The binder covers a surface made mostly of β-strands, edged by loops and a short stretch of helix, on a surface-adhesin protein E-like domain-containing protein from Nitrosomonadaceae. Nothing here has been made or tested, so all structures and binding effects are computed predictions.

Target: MYRIILMALLTGISSHSMAELVEIGSDKSITIYADPATIQRIGSKVIMSEMGDFKSTNATGGKSFLSMRKQQEYECKDKQMRTLRINLYSGNMGRGELVHTDHQSRNWEPVSPGSYGDFLWRTACKKP

Starting binder, 64 residues: MSKDEYVTYDEFKDFMNKYKGNGKKFSPAQIEAAFWMYQMKDLSGSDEDMEKFAKDYEKLFLKQ

Structure prediction before any mutation:
Amino acid sequence: MYRIILMALLTGISSHSMAELVEIGSDKSITIYADPATIQRIGSKVIMSEMGDFKSTNATGGKSFLSMRKQQEYECKDKQMRTLRINLYSGNMGRGELVHTDHQSRNWEPVSPGSYGDFLWRTACKKP
Amino acid sequence: MSKDEYVTYDEFKDFMNKYKGNGKKFSPAQIEAAFWMYQMKDLSGSDEDMEKFAKDYEKLFLKQ
Repeated sequence: MYRIILMALLTGISSHSMAELVEIGSDKSITIYADPATIQRIGSKVIMSEMGDFKSTNATGGKSFLSMRKQQEYECKDKQMRTLRINLYSGNMGRGELVHTDHQSRNWEPVSPGSYGDFLWRTACKKP
Repeated sequence: MSKDEYVTYDEFKDFMNKYKGNGKKFSPAQIEAAFWMYQMKDLSGSDEDMEKFAKDYEKLFLKQ
């Protein structure tokens, strides 16, 4: 019972607006966005999502997905980050069906200077 | 040889940048998306797993 309720709550968040997406990297195959509208502050930590959007179908493993959403957690007292969850969507920009959810959170890792993670950490933690 | 630890972004990025495949370098955006896919596959941080992944991932862009 409670495990089903937890999953239903997580899927209910998927209708989030894309109005505030910030493009941070792109090529002819893939565009990566930050989603500052998803920022949630929990003490010294901040949760913020990213969006990965593919320009062509069948991106990996034969699965039909066109976009990925990654929920990251950032530690603002030390430049650290970790992945909390990754979702795959059948449509672009998080649209369509949720075709896969990876719930396994990862270990904390340092944020590399000058990386996408560095920009994202500064955005999440409101640093210059 | 084989690790049970997840690979860090820096370790993965460094491997992908050194990968010699078909001579084409992966872009920063391609590496970012690749890391997300690697994380989902629950693969180890071993060079063997990363090489297998990079080989498969490279094929996506050879068809374009």

The binder's second helix lies across the strands, while its first helix and the preceding loop meet the target between Gln104 and Ser112. Each round mutates the reference, the best design so far.

## Round 1: Lys24

For the Lys24 to Asn variant, predicted affinity holds steady. Neither side chain makes lasting contact with the target from this binder loop, which probably explains the indifference. We keep Lys24.

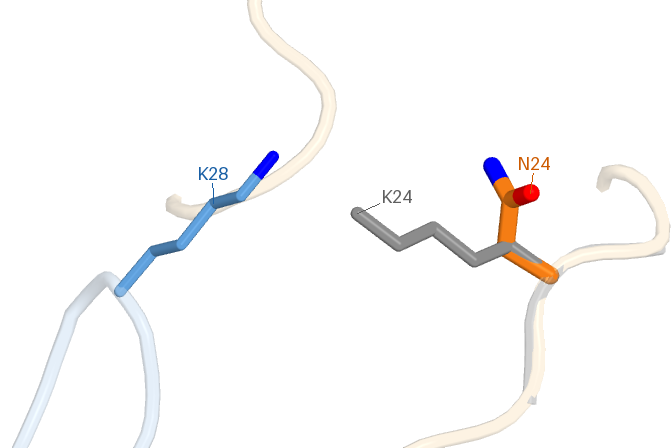
Lys24 to Asn near target Lys28, with the old side chain gray, the new one orange and target residues blue. Throughout, dashed lines are the polar contacts of just the one model drawn; the discussion ignores those that don't recur across predictions.

## Round 2: Trp36 and Met40

Trp36 to Phe with Met40 to Asp is expected to weaken the complex greatly. In the reference, both sit on the second helix: Trp36 covers target Glu50, Met51, Gly52 and Met68 through Lys70, and Met40 meets Ile86, Leu88 and Asp102. The variant cannot be placed reliably. A smaller ring would cover less surface, and aspartate would bring charge to a largely hydrophobic patch beside another acid. Either could be responsible, and neither is kept.

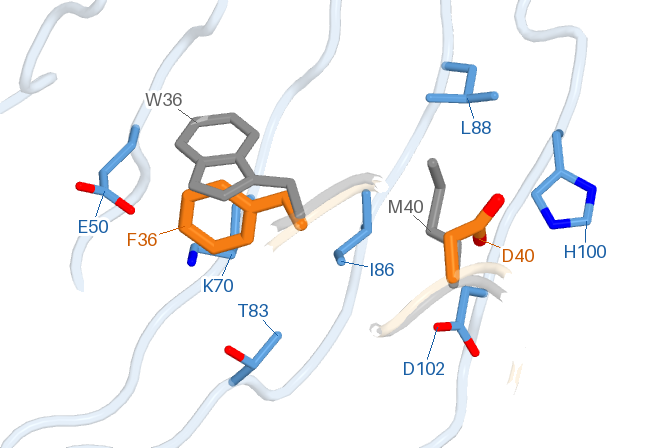
Trp36 to Phe and Met40 to Asp, laid onto the earlier pose, with target residues including Glu50, Lys70, Leu88 and Asp102.

## Round 3: Tyr6

Consider Tyr6 to Phe: computed affinity rises. The ring, in the binder's opening loop, still rests against target Gln104 and Arg106 but loses its hydrogen bond to Gln104, and the pose shifts. Binder Lys13 gains a hydrogen bond to target Ser112, Glu32 gains one to the Tyr116 backbone, and Trp36 reaches Ile32. Binder Ser27 and Ala29 lose their bonds to Asp27 and Tyr116. The benefit may come from this reseating. The variant becomes the reference.

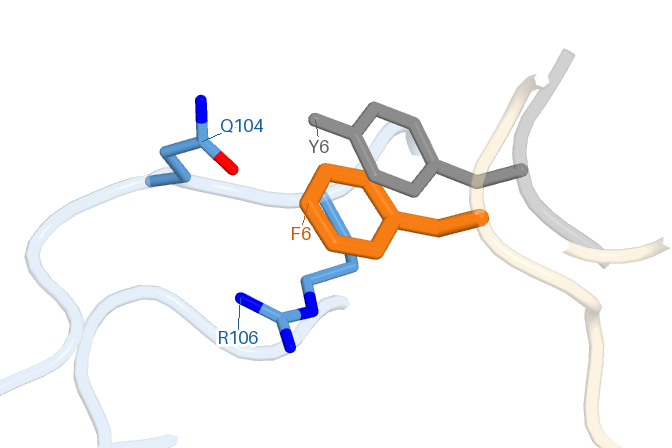
Tyr6 to Phe beside target Gln104 and Arg106.

## Round 4: Glu5 and Met40

With Glu5 to Arg and Met40 to Ala, predicted affinity improves. Binder position 5 has no lasting target contact either way. Met40 by now lies against target Phe65, Met68 and Leu88, and alanine keeps all three. Binder Gln39 gains contact with Ile86 and loses a backbone hydrogen bond to Arg106. A methyl group may let the helix sit more snugly, though the arginine could also contribute. Both mutations enter the reference.

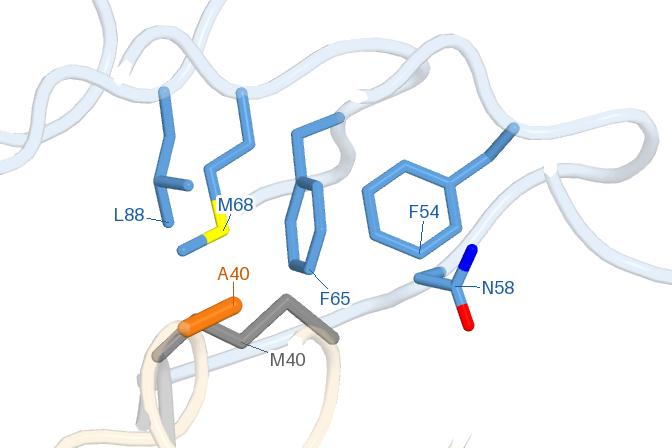
Met40 to Ala among target Phe54, Asn58, Phe65, Met68 and Leu88.

## Round 5: Ser2

Ser2 to Phe is expected to weaken the complex. Neither residue engages the target from the binder's N-terminus, and binder Tyr57 even gains a hydrogen bond to target Asp27. The contacts do not explain the decline. Ser2 stays.

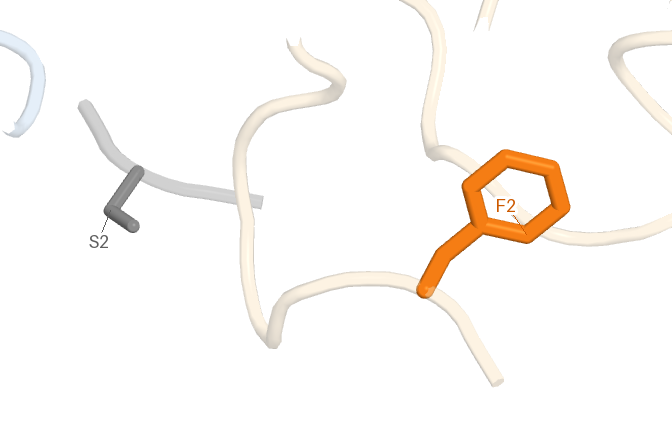
Ser2 to Phe, with the old binder laid onto the new pose and no target residue close enough to draw.

## Round 6: Phe35

Take Phe35 to Trp: modelled affinity is neither raised nor lowered. Both rings only graze target Lys70 from the second helix, so the extra aromatic surface apparently finds nothing to cover. We keep Phe35.

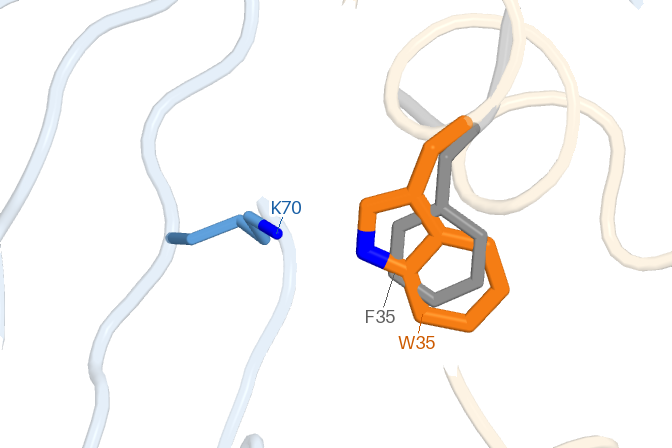
Phe35 to Trp near target Lys70.

## Round 7: Glu32

For Glu32 to Val, predicted affinity declines. Valine touches target Ile32 and Tyr116 but cannot replace the glutamate's hydrogen bond to the Tyr116 backbone. The pose shifts, adding contacts at binder residues 27 to 29, while Tyr9 leaves target Ser112 and Ser115 and Lys13 loses its bond to Ser112. The glutamate may help seat both helices, and it stays.

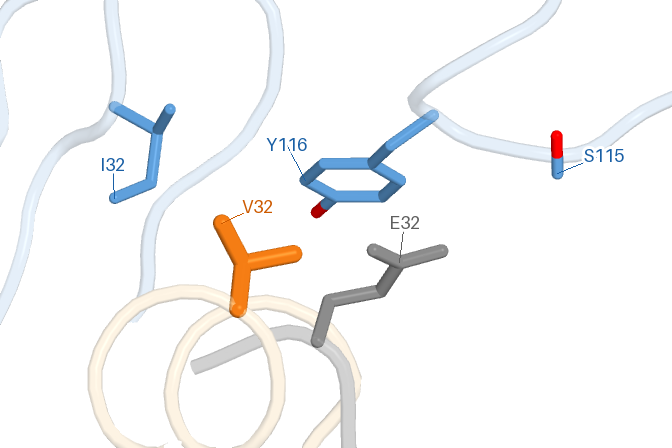
Glu32 to Val beside target Ile32, Ser115 and Tyr116.

## Round 8: Thr8 and Phe35

Thr8 to Lys with Phe35 to Gln should, by the prediction, weaken binding. Binder Lys8 keeps threonine's contact with target Glu109 and adds a hydrogen bond to the Trp108 backbone. However, Gln35 no longer reaches target Lys70, and binder Lys13 loses its bond to Ser112. We cannot apportion the loss, and keep neither mutation.

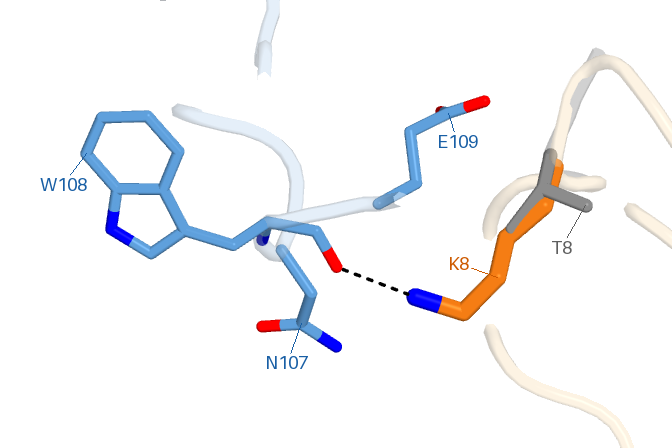
Thr8 to Lys beside target Asn107, Trp108 and Glu109.

## Round 9: Trp36 and Ala40

Consider Trp36 to Val with Ala40 to Trp: computed affinity drops sharply, and no dependable pose emerges. The large side chain has effectively moved one turn along the helix. Valine probably cannot cover the broad patch around target Gly52, while tryptophan may crowd Phe65, Met68 and Leu88. The reference stands.

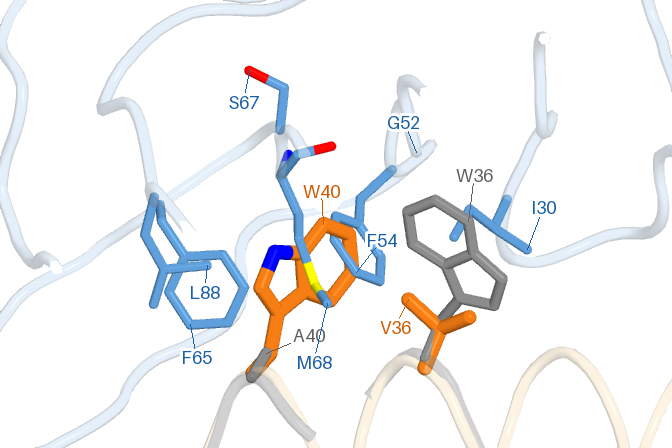
Ala40 to Trp and Trp36 to Val, laid onto the earlier pose, with target residues including Gly52, Phe65, Met68 and Leu88.

## Round 10: Phe6 and Ala29

With Phe6 to Tyr and Ala29 to Val, predicted affinity is about unchanged. Tyrosine lies against target Gln104 and Arg106 as phenylalanine does, without regaining its original hydrogen bond. Valine, like alanine, only brushes target Asp27 and Tyr116, and also skims Ser26. Phenylalanine's advantage in round 3 may therefore depend on the surrounding sequence. Neither mutation is kept.

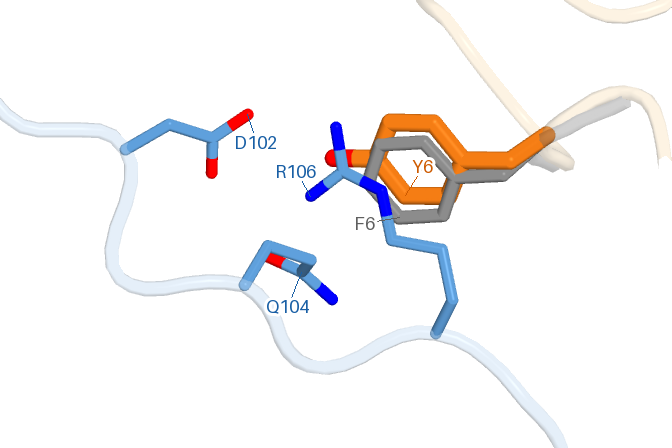
Phe6 to Tyr beside target Asp102, Gln104 and Arg106.

## Round 11: Glu32 and Lys41

Glu32 to Val with Lys41 to Asn is expected to weaken the complex severely. As in round 7, binder position 32 loses its bond to target Tyr116, and Tyr9 and Lys13 lose their hold around Ser112. Binder position 41 trades a hydrogen bond to the target's Ala59 backbone for one to Thr60. Since valine alone costs less, asparagine probably adds to the damage. We keep neither.

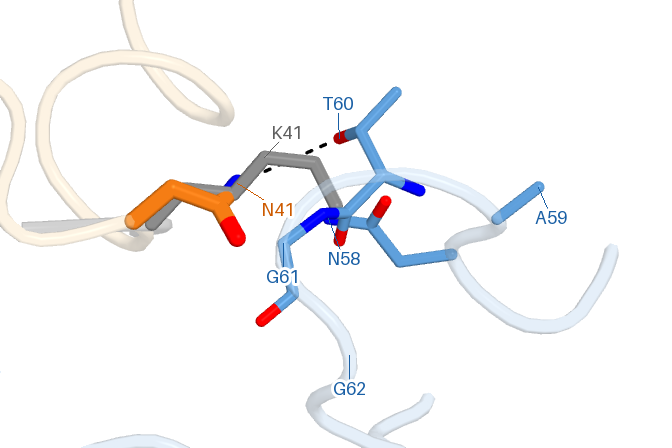
Lys41 to Asn beside target Asn58 through Gly62.

## Round 12: Phe6 and Gln39

Take Phe6 to Ala with Gln39 to Leu: modelled affinity is far lower. Alanine scarcely reaches target Gln104 and Arg106. Leucine keeps the contact with target Ile86 but cannot make glutamine's hydrogen bonds to Lys70 and Thr83. The pose shifts, and binder Thr8 and Tyr9 lose contacts too. Both changes plausibly hurt, and both are dropped.

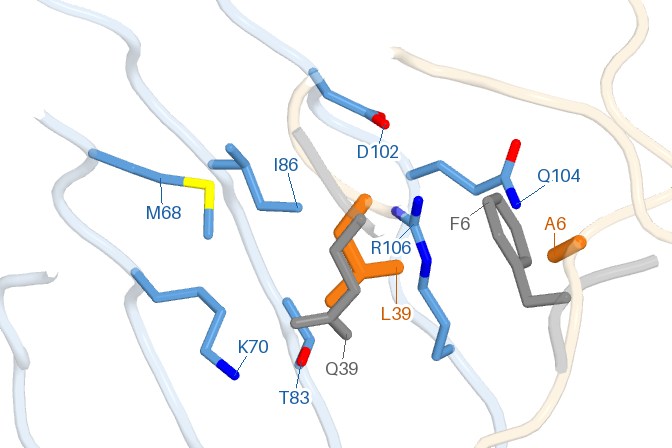
Gln39 to Leu and Phe6 to Ala, with target residues including Lys70, Thr83, Ile86, Gln104 and Arg106.

## Round 13: Asp10

For Asp10 to Arg, predicted affinity declines. This first-helix residue exchanges its hydrogen bond to target Ser112 for a backbone bond involving Glu109, and binder Tyr9 leaves Ser115. A short hydrogen-bond acceptor seems to suit the serine better than a long cation. Asp10 stays.

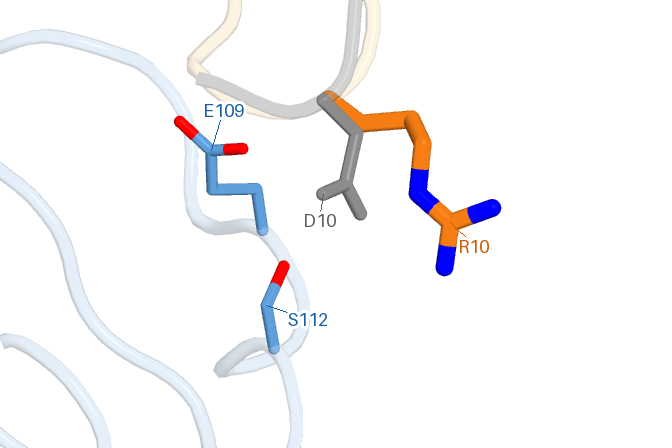
Asp10 to Arg near target Glu109 and Ser112.

## Round 14: Ala40

Ala40 to Gly is expected to weaken the complex greatly. Without the methyl group, the binder only skims target Phe65, Met68 and Leu88, and its Tyr9 and Asp10 lose contact with Ser112. Glycine probably leaves a gap and may also loosen the helix. We keep alanine.

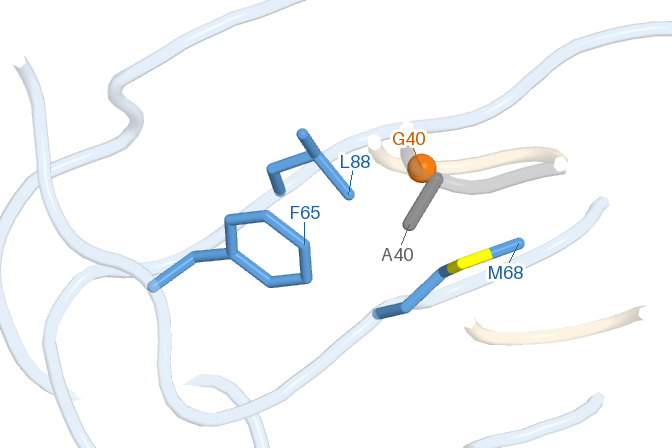
Ala40 to Gly facing target Phe65, Met68 and Leu88.

## Round 15: Ala29 and Ala33

Consider Ala29 to Arg with Ala33 to Ser: computed affinity falls. Both second-helix alanines make only glancing contacts, whereas arginine leans on target Tyr116 and serine hydrogen-bonds to Asp27. But binder Tyr9 leaves target Ser115 and Asp10 loses its bond to Ser112, which may outweigh those gains. Both alanines stay.

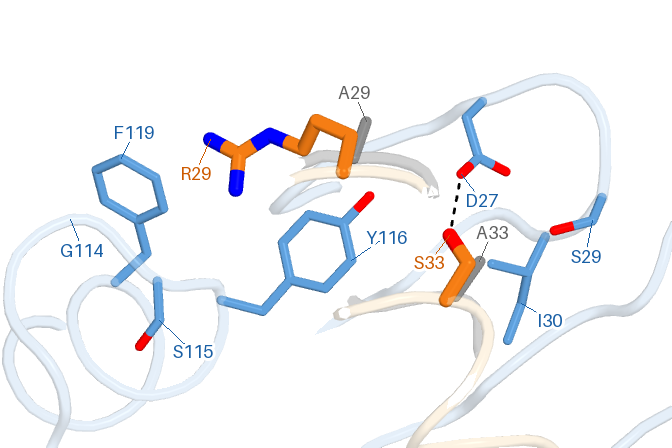
Ala33 to Ser and Ala29 to Arg, with target residues including Asp27, Ile30 and Tyr116.

## Round 16: Met37

With Met37 to Gln, predicted affinity declines. Both side chains meet target Phe54, but a polar amide is probably a poorer partner for that ring than methionine. Binder Glu32 and Tyr57 gain hydrogen bonds, yet Tyr9 and Asp10 again slip from target Ser112. Met37 stays.

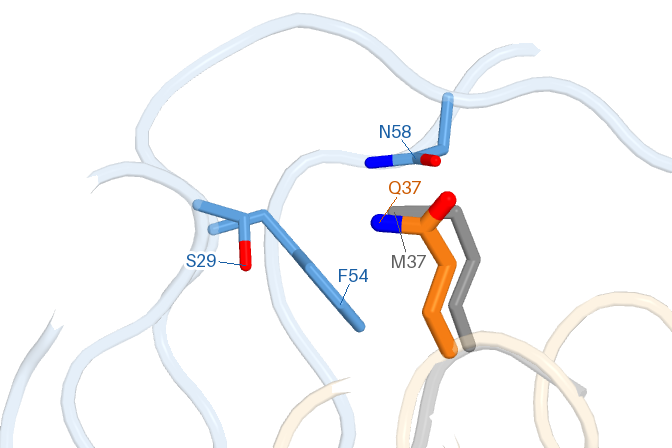
Met37 to Gln beside target Ser29, Phe54 and Asn58.

## Round 17: Phe6 and Leu43

Phe6 to Tyr with Leu43 to Gly is expected to leave binding about the same. Tyrosine again keeps the contacts with target Gln104 and Arg106, and binder loop position 43 has no lasting target contact either way. Binder Lys41 loses its bond to target Ala59 without evident cost. The reference stands.

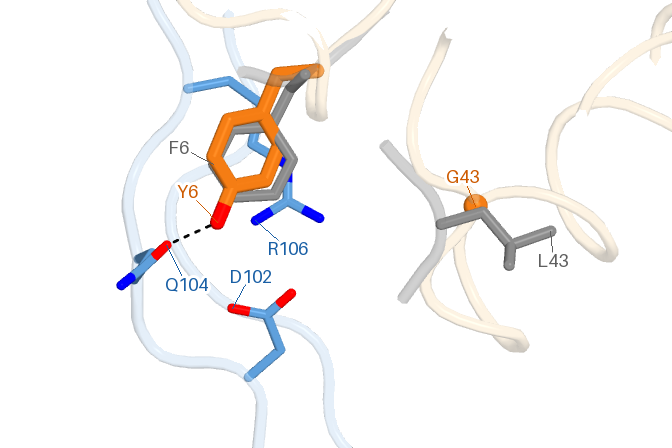
Phe6 to Tyr and Leu43 to Gly, with target Asp102, Gln104 and Arg106.

## Round 18: Glu32

Take Glu32 to Lys: modelled affinity is far lower. Lysine touches target Ile32 and Tyr116 but loses the hydrogen bond to the Tyr116 backbone, and binder Tyr9 and Lys13 lose their hold around Ser112. It also brings positive charge near target Lys70, which may be why it fares worse than valine alone. Glu32 stays.

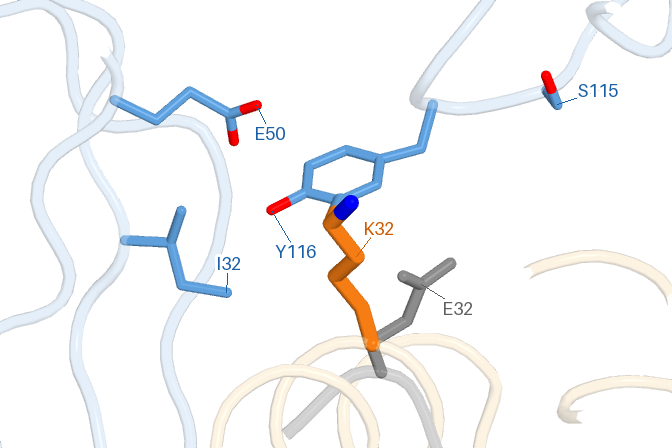
Glu32 to Lys among target Ile32, Glu50, Ser115 and Tyr116.

## What the target wants

The best design is the round 4 reference, carrying Glu5 to Arg, Tyr6 to Phe and Met40 to Ala. It is predicted to bind far better than the starting binder, with a confidently modelled interface.

Final binder: MSKDRFVTYDEFKDFMNKYKGNGKKFSPAQIEAAFWMYQAKDLSGSDEDMEKFAKDYEKLFLKQ

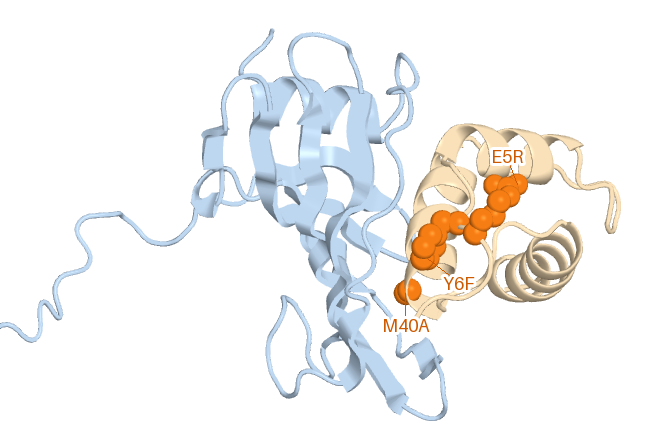
The final complex, target pale blue and binder pale orange, with side chains that differ from the start as orange spheres.

The predictions favor a hydrophobic center on the binder's second helix: Trp36 over target Gly52 and Met68, Met37 against Phe54, and Ala40 against Phe65, Met68 and Leu88. Around it they favor an acid at binder position 32 for the target's Tyr116 backbone, glutamine at 39 for Lys70 and Thr83, and an aromatic ring at 6 for Gln104 and Arg106. The cases for Trp36, Gln39 and that ring rest on paired mutations.

They also favor keeping binder Tyr9, Asp10 and Lys13 seated around target Ser112 and Ser115, since many variants predicted to bind less well lose part of that grip despite new contacts elsewhere. They argue against valine or especially lysine at binder position 32, arginine at 10, glutamine at 37 and glycine at 40, and, less directly, against acid or great bulk at 40.